Side-chain replacements in a minibinder against an archaeal EMAP domain protein

The target is an EMAP domain protein from Archaea, possibly a single domain of a longer chain, with the sequence: MDLRVGRVETAEGIDDADDLARLEVDIGVETRQIVAGIKQLHDLDAVEGQKIVVVANLEQTELFGYKSNGMVLAAGDQADLLTTHEDAKPGERVR

The starting design is a minibinder of 63 residues: SNFFAMQKAMTEALLDVENKKDGDYDIDDFTVKLVRNDDGSVTITVTDKDSGETEERKLLPPQ

Predicted starting complex, target first:
């Protein structure tokens, strides 16, 4: 499984979905759209600019008409987003 | 809609894939099916036991 540090460049709720947001995520070599179930659990404006951890080797899928090319890792019932403590950069591998 | 709970089940299956054989598993309110394909990919299907709603993801071989 290929886990990478990403940075959320944009986060926008999907209007017709109560719980879905679409994220544009910089993973170093490219920016990807990822659909995540975090709309009701996070302030999306506060998610923008944050580093996250992404599963990078999933086959692309489509949710509510939007491409999802990865998965964001979260912990617990409040979807606390996994991140790096200090200076890890977009595209760095989680070992 | 309980998409977050379905993503949690998918994430749990993905993180534990190396410790599981092909087959059906239960994670909370979901049935999880794991199938290793001939090309080295792994197909994971999560099904909500109550609604029958299903999500499928394919973990690609590392390169």
């Amino acid at each position: 499984m290929d886990l990478r540090v990403g940075r959320v460049e944009t986060a926008e709720g999907i209007d017709d979905a109560d719980d879905l947001a679409r994220l544009e995520v910089d993973i170093g070599v490219e920016t990807r759209q990822i659909v995540a179930g975090i709309k009701q659990l996070h302030d999306l404006d506060a998610v923008e600019g944050q580093k996250i951890v992404v599963v990078a080797n999933l086959e692309q899928t489509e949710l509510f008409g939007y491409k999802s090319n990865g998965m964001v890792l979260a912990a617990g019932d409040q979807a606390d987003l996994l991140t790096t403590h200090e200076d890890a950069k977009p595209g760095e591998r989680v070992r | 809609s309980n998409f977050f709970a379905m993503q949690k089940a998918m994430t749990e299956a993905l993180l534990d894939v190396e410790n599981k054989k092909d087959g059906d598993y239960d994670i909370d309110d979901f049935t999880v099916k794991l199938v290793r394909n001939d090309d080295g990919s792994v197909t994971i299907t999560v099904t909500d036991k109550d609604s029958g709603e299903t999500e499928e993801r394919k973990l690609l071989p590392p390169q």

The site combines strand and loop residues of the target. The binder's first helix runs past target D19, L20, G37, L41, M71 and D77 and reaches M1. The binder's fourth strand and the loop after it lie along target N57, L58 and E59, joined to that stretch by backbone hydrogen bonds.

All structures and binding effects described here are inferred by computation, and none is an experimental observation. Each variant carries one replacement in the binder and is compared with the working design, the best found up to that point.

1. Q7I, in the first helix, is predicted to weaken binding relative to the starting design. The glutamine side chain hydrogen-bonds to the backbone of target G37, whereas isoleucine has no polar group to offer and finds no lasting contact. Binder F3 also loses its backbone hydrogen bond to target D19 and its contact with G37. Position 7 appears to need a side chain that can engage exposed backbone.

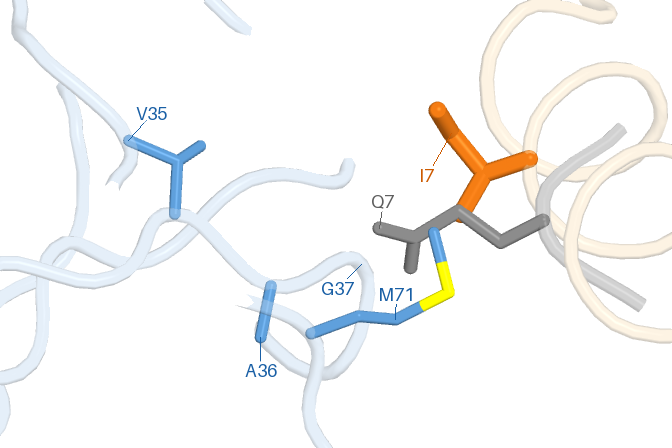
Q7I beside target V35, A36, G37 and M71, with the old side chain in gray, the new one in orange and target residues in blue. The close-ups each come from a single predicted structure, whose polar contacts are dashed; some don't hold up in repeat predictions, and the text doesn't count them.

2. According to the prediction, the R57G variant binds less well than the working design. From the fourth strand, arginine rests against target L58 and T61 and hydrogen-bonds to the backbone of G70, making use of both its long stem and its polar tip. Glycine supplies neither, and a new contact between binder L59 and target M1 evidently does not compensate.

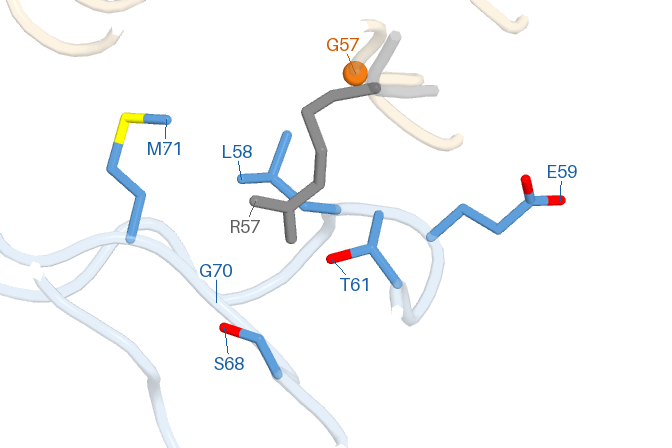
R57G with target L58, T61 and G70.

3. Introducing K8R into the first helix leaves the modelled grip on the target about the same. Lysine forms a salt bridge with target D77, and arginine forms it too, which suggests that either long, positively charged side chain serves. The working design keeps its lysine.

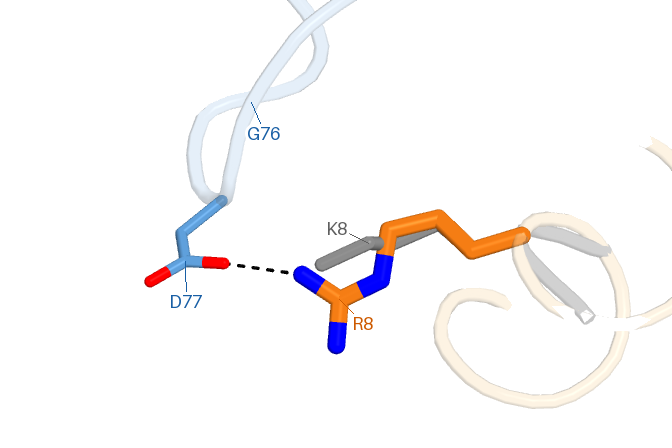
K8R with target G76 and D77.

4. Should the binder carry L60A, in the loop after the fourth strand, its affinity is expected to fall sharply. Alanine preserves the backbone hydrogen bonds to target N57 and still touches that residue, but it lacks the leucine's contacts with target L58 and E59. Binder Q7 also loses its bond to target G37. Backbone pairing here seems insufficient without a sizeable side chain covering the adjacent surface.

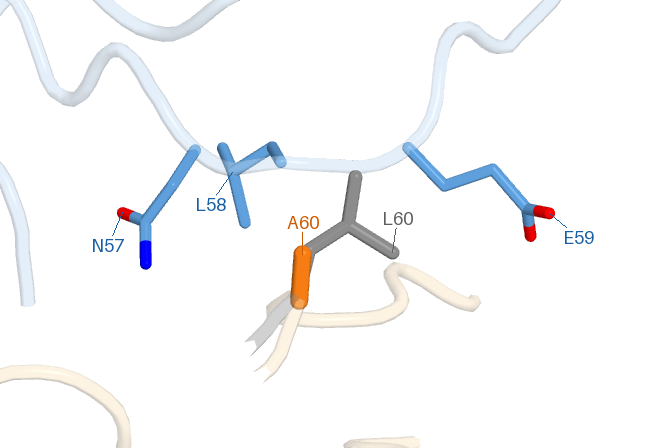
L60A with target N57, L58 and E59.

5. The L59F variant, altered in the fourth strand, is predicted to bind far less avidly than the working design. Leucine sits against target N57 and L58, while phenylalanine gives up N57 and extends to V55 and M71. Binder S1 gains a hydrogen bond to target D19, but other helix contacts suffer: M10 leaves target M71, L14 leaves target L58, and Q7 trades its G37 bond for contact with M71. The ring may crowd a patch that helix and strand share.

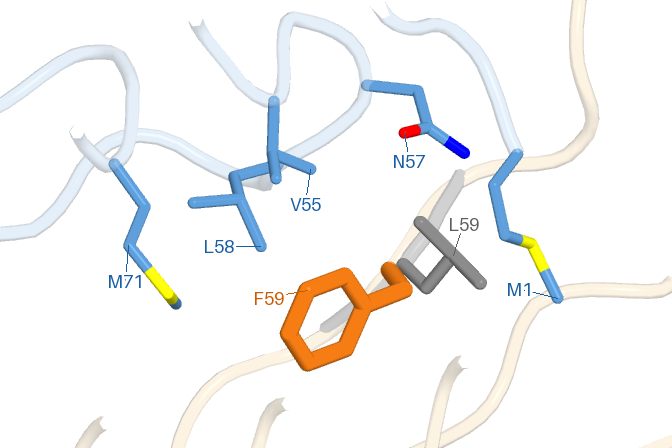
L59F with target V55, N57, L58 and M71.

6. From what the model says, R57W likely diminishes binding. Tryptophan only grazes target L58, and the arginine's contacts with T61 and G70 disappear. The helix gains contacts with target M71 and M1 but loses others with D19, G37 and D77. Bulk alone does not seem to substitute for a flexible side chain with a hydrogen-bonding tip.

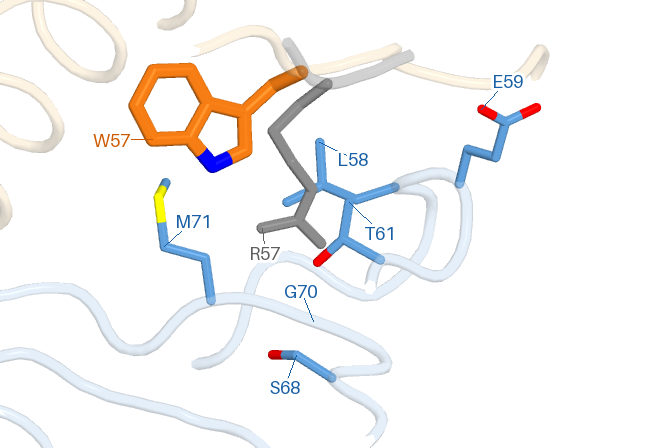
R57W with target L58, T61, G70 and M71.

7. For L59N, the predicted affinity shows a steep decline from the working design. Asparagine stays in contact with target L58 and hydrogen-bonds to both the backbone and side chain of target N57, yet binder F3 and Q7 lose their hydrogen bonds to target D19 and G37. The new polar bonds probably do not repay the loss of leucine's nonpolar surface.

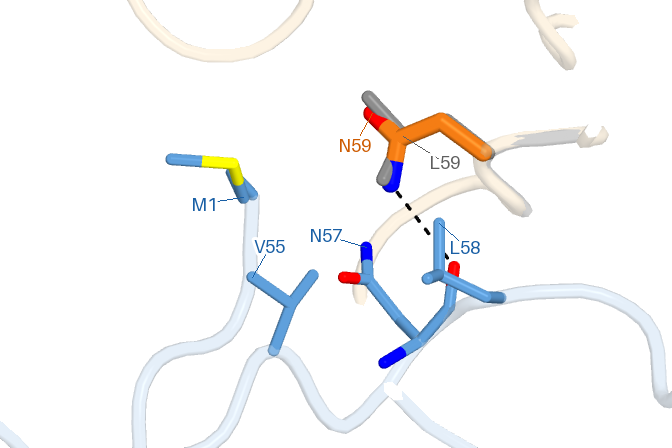
L59N with target V55, N57 and L58.

8. The L59Q variant is computed to bind worse than the working design, though by a smaller margin than L59N. Glutamine retains contact with target L58 but not N57, and binder L14 parts from target M71. Together with the aromatic and shorter amide replacements, this suggests that position 59 depends on both the shape and the hydrophobicity of leucine.

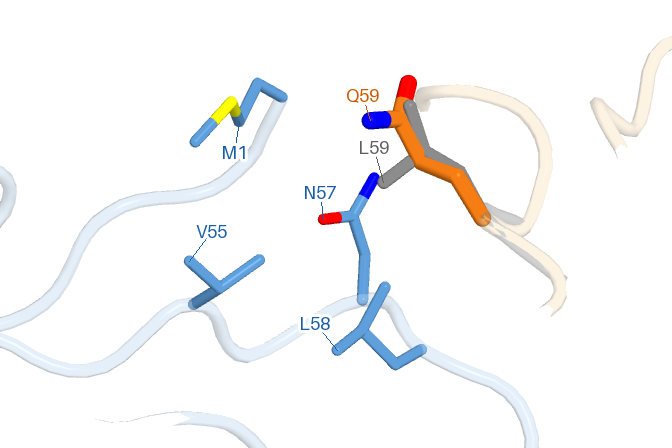
L59Q with target V55, N57 and L58.

9. Placing R57V in the working design loosens its predicted hold on the target. Valine suits a strand, but it is short and nonpolar, and merely brushes target M71 where arginine engaged L58, T61 and G70. As with glycine, binder L59 picks up target M1 without making good the loss.

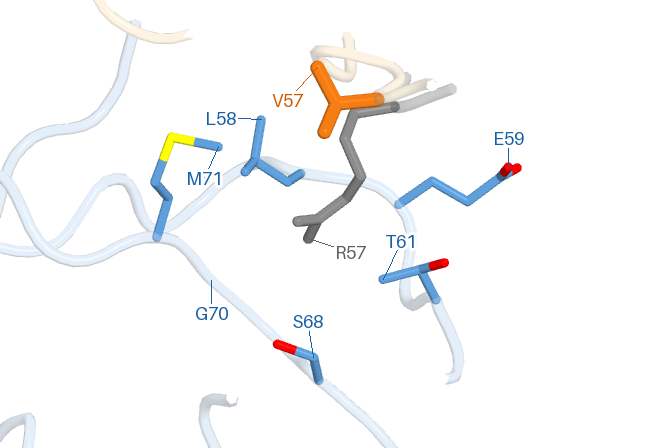
R57V with target L58, T61, G70 and M71.

10. With M10F in the first helix, affinity is expected to fall. Methionine lies against target M71, and phenylalanine keeps that contact while adding target L58. Binder S1 also gains a hydrogen bond to target D19, and binder Q7 reaches M71. These gains do not explain the decline, although a rigid ring may fit less comfortably than a flexible methionine.

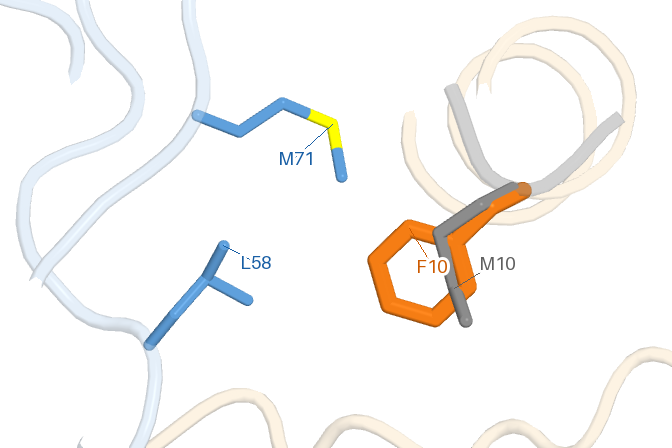
M10F with target L58 and M71.

11. The F4Y variant, altered near the start of the helix, is predicted to bind more avidly than the working design. Tyrosine keeps the phenylalanine's contacts with target L41, D77 and A79, adds G37 and A74, and hydrogen-bonds to the backbone of G76. Binder Q7 gains a bond to the backbone of target V35, while F3 loses touch with G37. The hydroxyl probably helps by finding a polar partner without sacrificing the ring's fit. F4Y is carried forward into the working design.

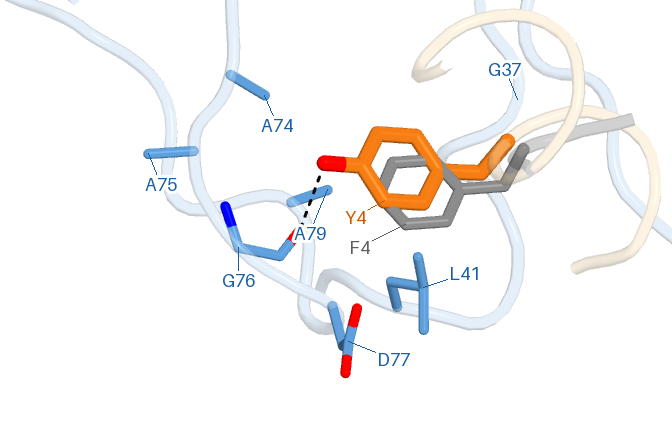
F4Y with target G37, L41, A74, G76, D77 and A79.

12. The model indicates that R57Y likely reduces binding relative to the new working design. Tyrosine makes no persistent contact with the target, so the arginine's interactions with L58, T61 and G70 go unreplaced. A hydroxyl on a rigid ring apparently cannot reach the backbone as arginine does, and the shared weakness of the glycine, tryptophan, valine and tyrosine variants is plausibly the loss of that anchor.

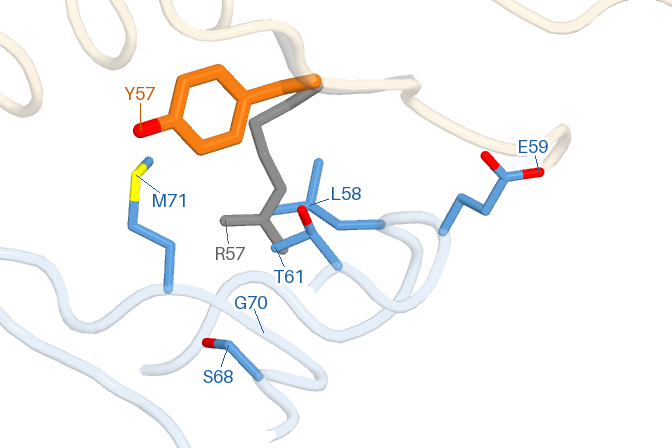
R57Y with target L58, T61 and G70.

13. For E55L, in the fourth strand, the predicted affinity improves on the working design. Glutamate has no stable target contact, and leucine makes only a glancing one with target L63. More changes in the helix: binder F3 regains target G37, while Q7 meets target M71 and shifts a hydrogen bond from the backbone of V35 to that of V72. The benefit may be indirect, with a nonpolar neighbor helping to seat the helix. E55L joins F4Y in the working design.

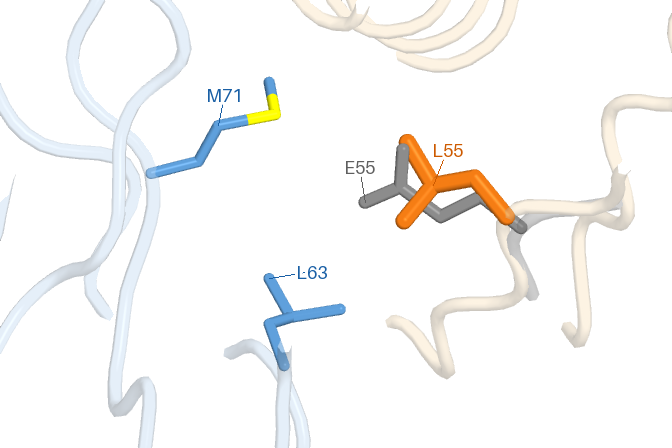
E55L with target L63 and M71.

14. According to the prediction, the S1V variant binds far worse than the working design. Serine and valine alike make only marginal contact with target D19, and nothing changes elsewhere, so the contacts leave this large effect unexplained. One possibility is that a small polar residue better suits the exposed chain end just before the helix.

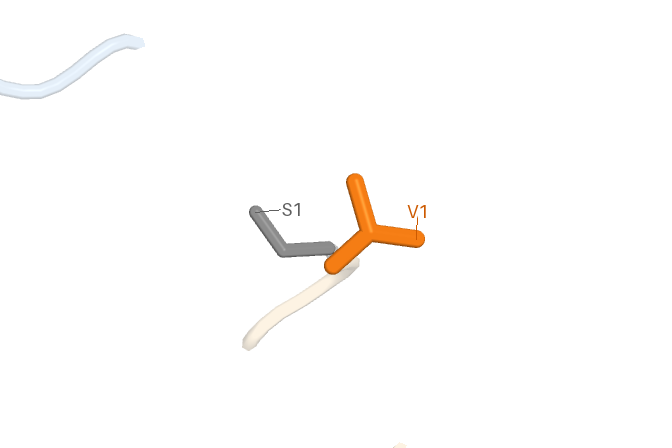
S1V, with no target residue near enough to be drawn.

15. Adding Q7E to the working design leaves its computed grip essentially unchanged. Glutamate keeps a hydrogen bond to the backbone of target G37 and touches A36, but gives up the glutamine's contacts with V72 and M71. Binder L14 moves from target M71 to M1. The contrast with isoleucine suggests that the G37 bond matters more than which polar side chain makes it. Glutamine is retained.

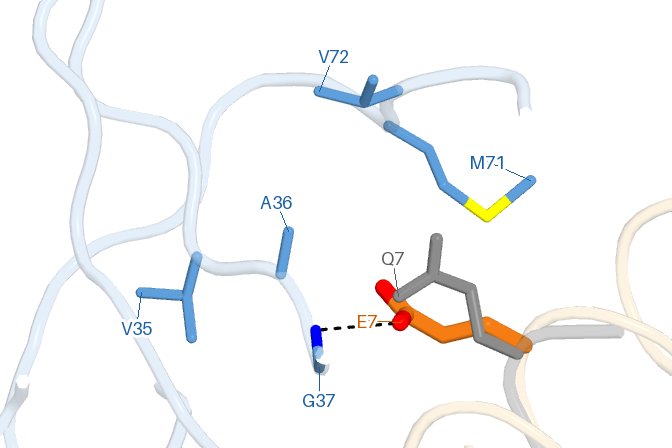
Q7E with target A36, G37, M71 and V72.

16. Should the binder carry P62I, in its terminal loop, affinity is expected to hold roughly steady. Proline only skims target M1 and N57, whereas isoleucine settles against M1 and D2, and binder L14 also gains contact with M1. Extra contact at this edge of the site seems to be worth little, and the replacement is not kept.

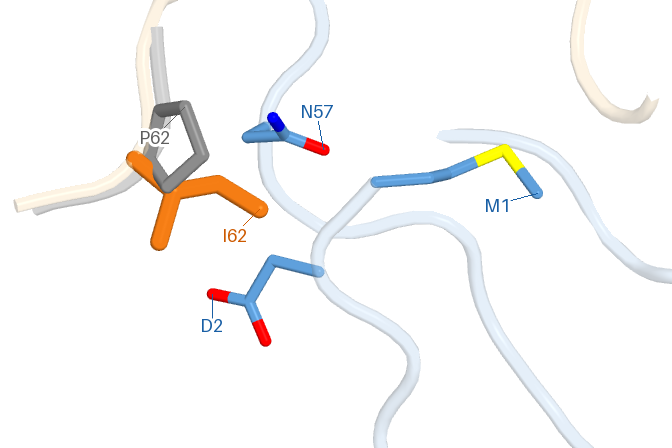
P62I with target M1, D2 and N57.

17. The L15Q variant, altered in the first helix, is predicted to bind less avidly than the working design. Leucine lies against target M1, which glutamine scarcely reaches. Binder L14 shifts from target M71 to M1, and Q7 loses both its contact with M71 and its bond to V72. A hydrophobic contact at this end of the helix may help hold the rest in position.

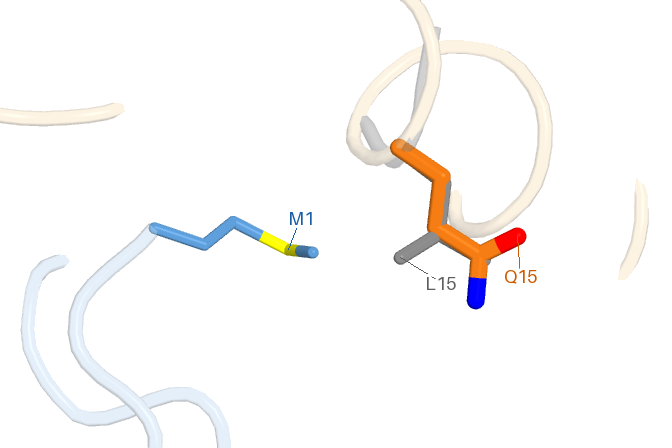
L15Q with target M1.

The best design overall carries F4Y and E55L and is predicted to bind far better than the starting design, with a confidently modelled interface. Its sequence is: SNFYAMQKAMTEALLDVENKKDGDYDIDDFTVKLVRNDDGSVTITVTDKDSGETLERKLLPPQ

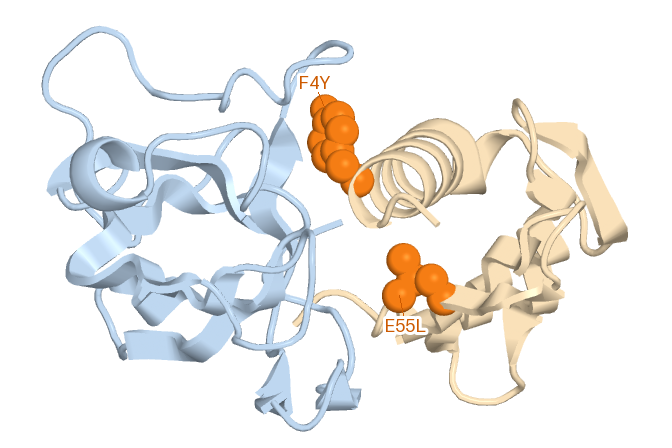
The final complex, with the target in pale blue, the binder in pale orange and the side chains that differ from the start as orange spheres.

Along the helix, the predictions favor side chains that combine close fit with hydrogen bonds to the target's backbone. Binder position 4 does best with tyrosine, lying among target L41, A74 and A79 and bonding to G76. Position 7 needs a polar partner for target G37, either glutamine or glutamate, and position 8 accepts lysine or arginine opposite target D77. Methionine is preferred at 10, against target M71, and leucine at 15, against target M1. Binder F3 and L14 supply further nonpolar contacts, although neither was varied.

Along the strand and following loop, the predictions favor arginine at binder position 57, which in the final model bonds to the backbone of target S68 and G70, and leucines at 59 and 60, covering target N57 and L58. Binder K58, also untested, contributes backbone pairing and a salt bridge with target E59. Leucine is preferred to glutamate at 55, despite little direct contact.

The largest predicted losses come from an aromatic ring or asparagine at binder position 59, alanine at 60 and valine at 1. Also to be avoided are short or aromatic residues at 57, isoleucine at 7, phenylalanine at 10 and glutamine at 15 or 59. New contacts alone are an unreliable guide, and the favored replacements are those that add to the interface while preserving its leucine contacts and its hydrogen bonds to the target's G37 and G70.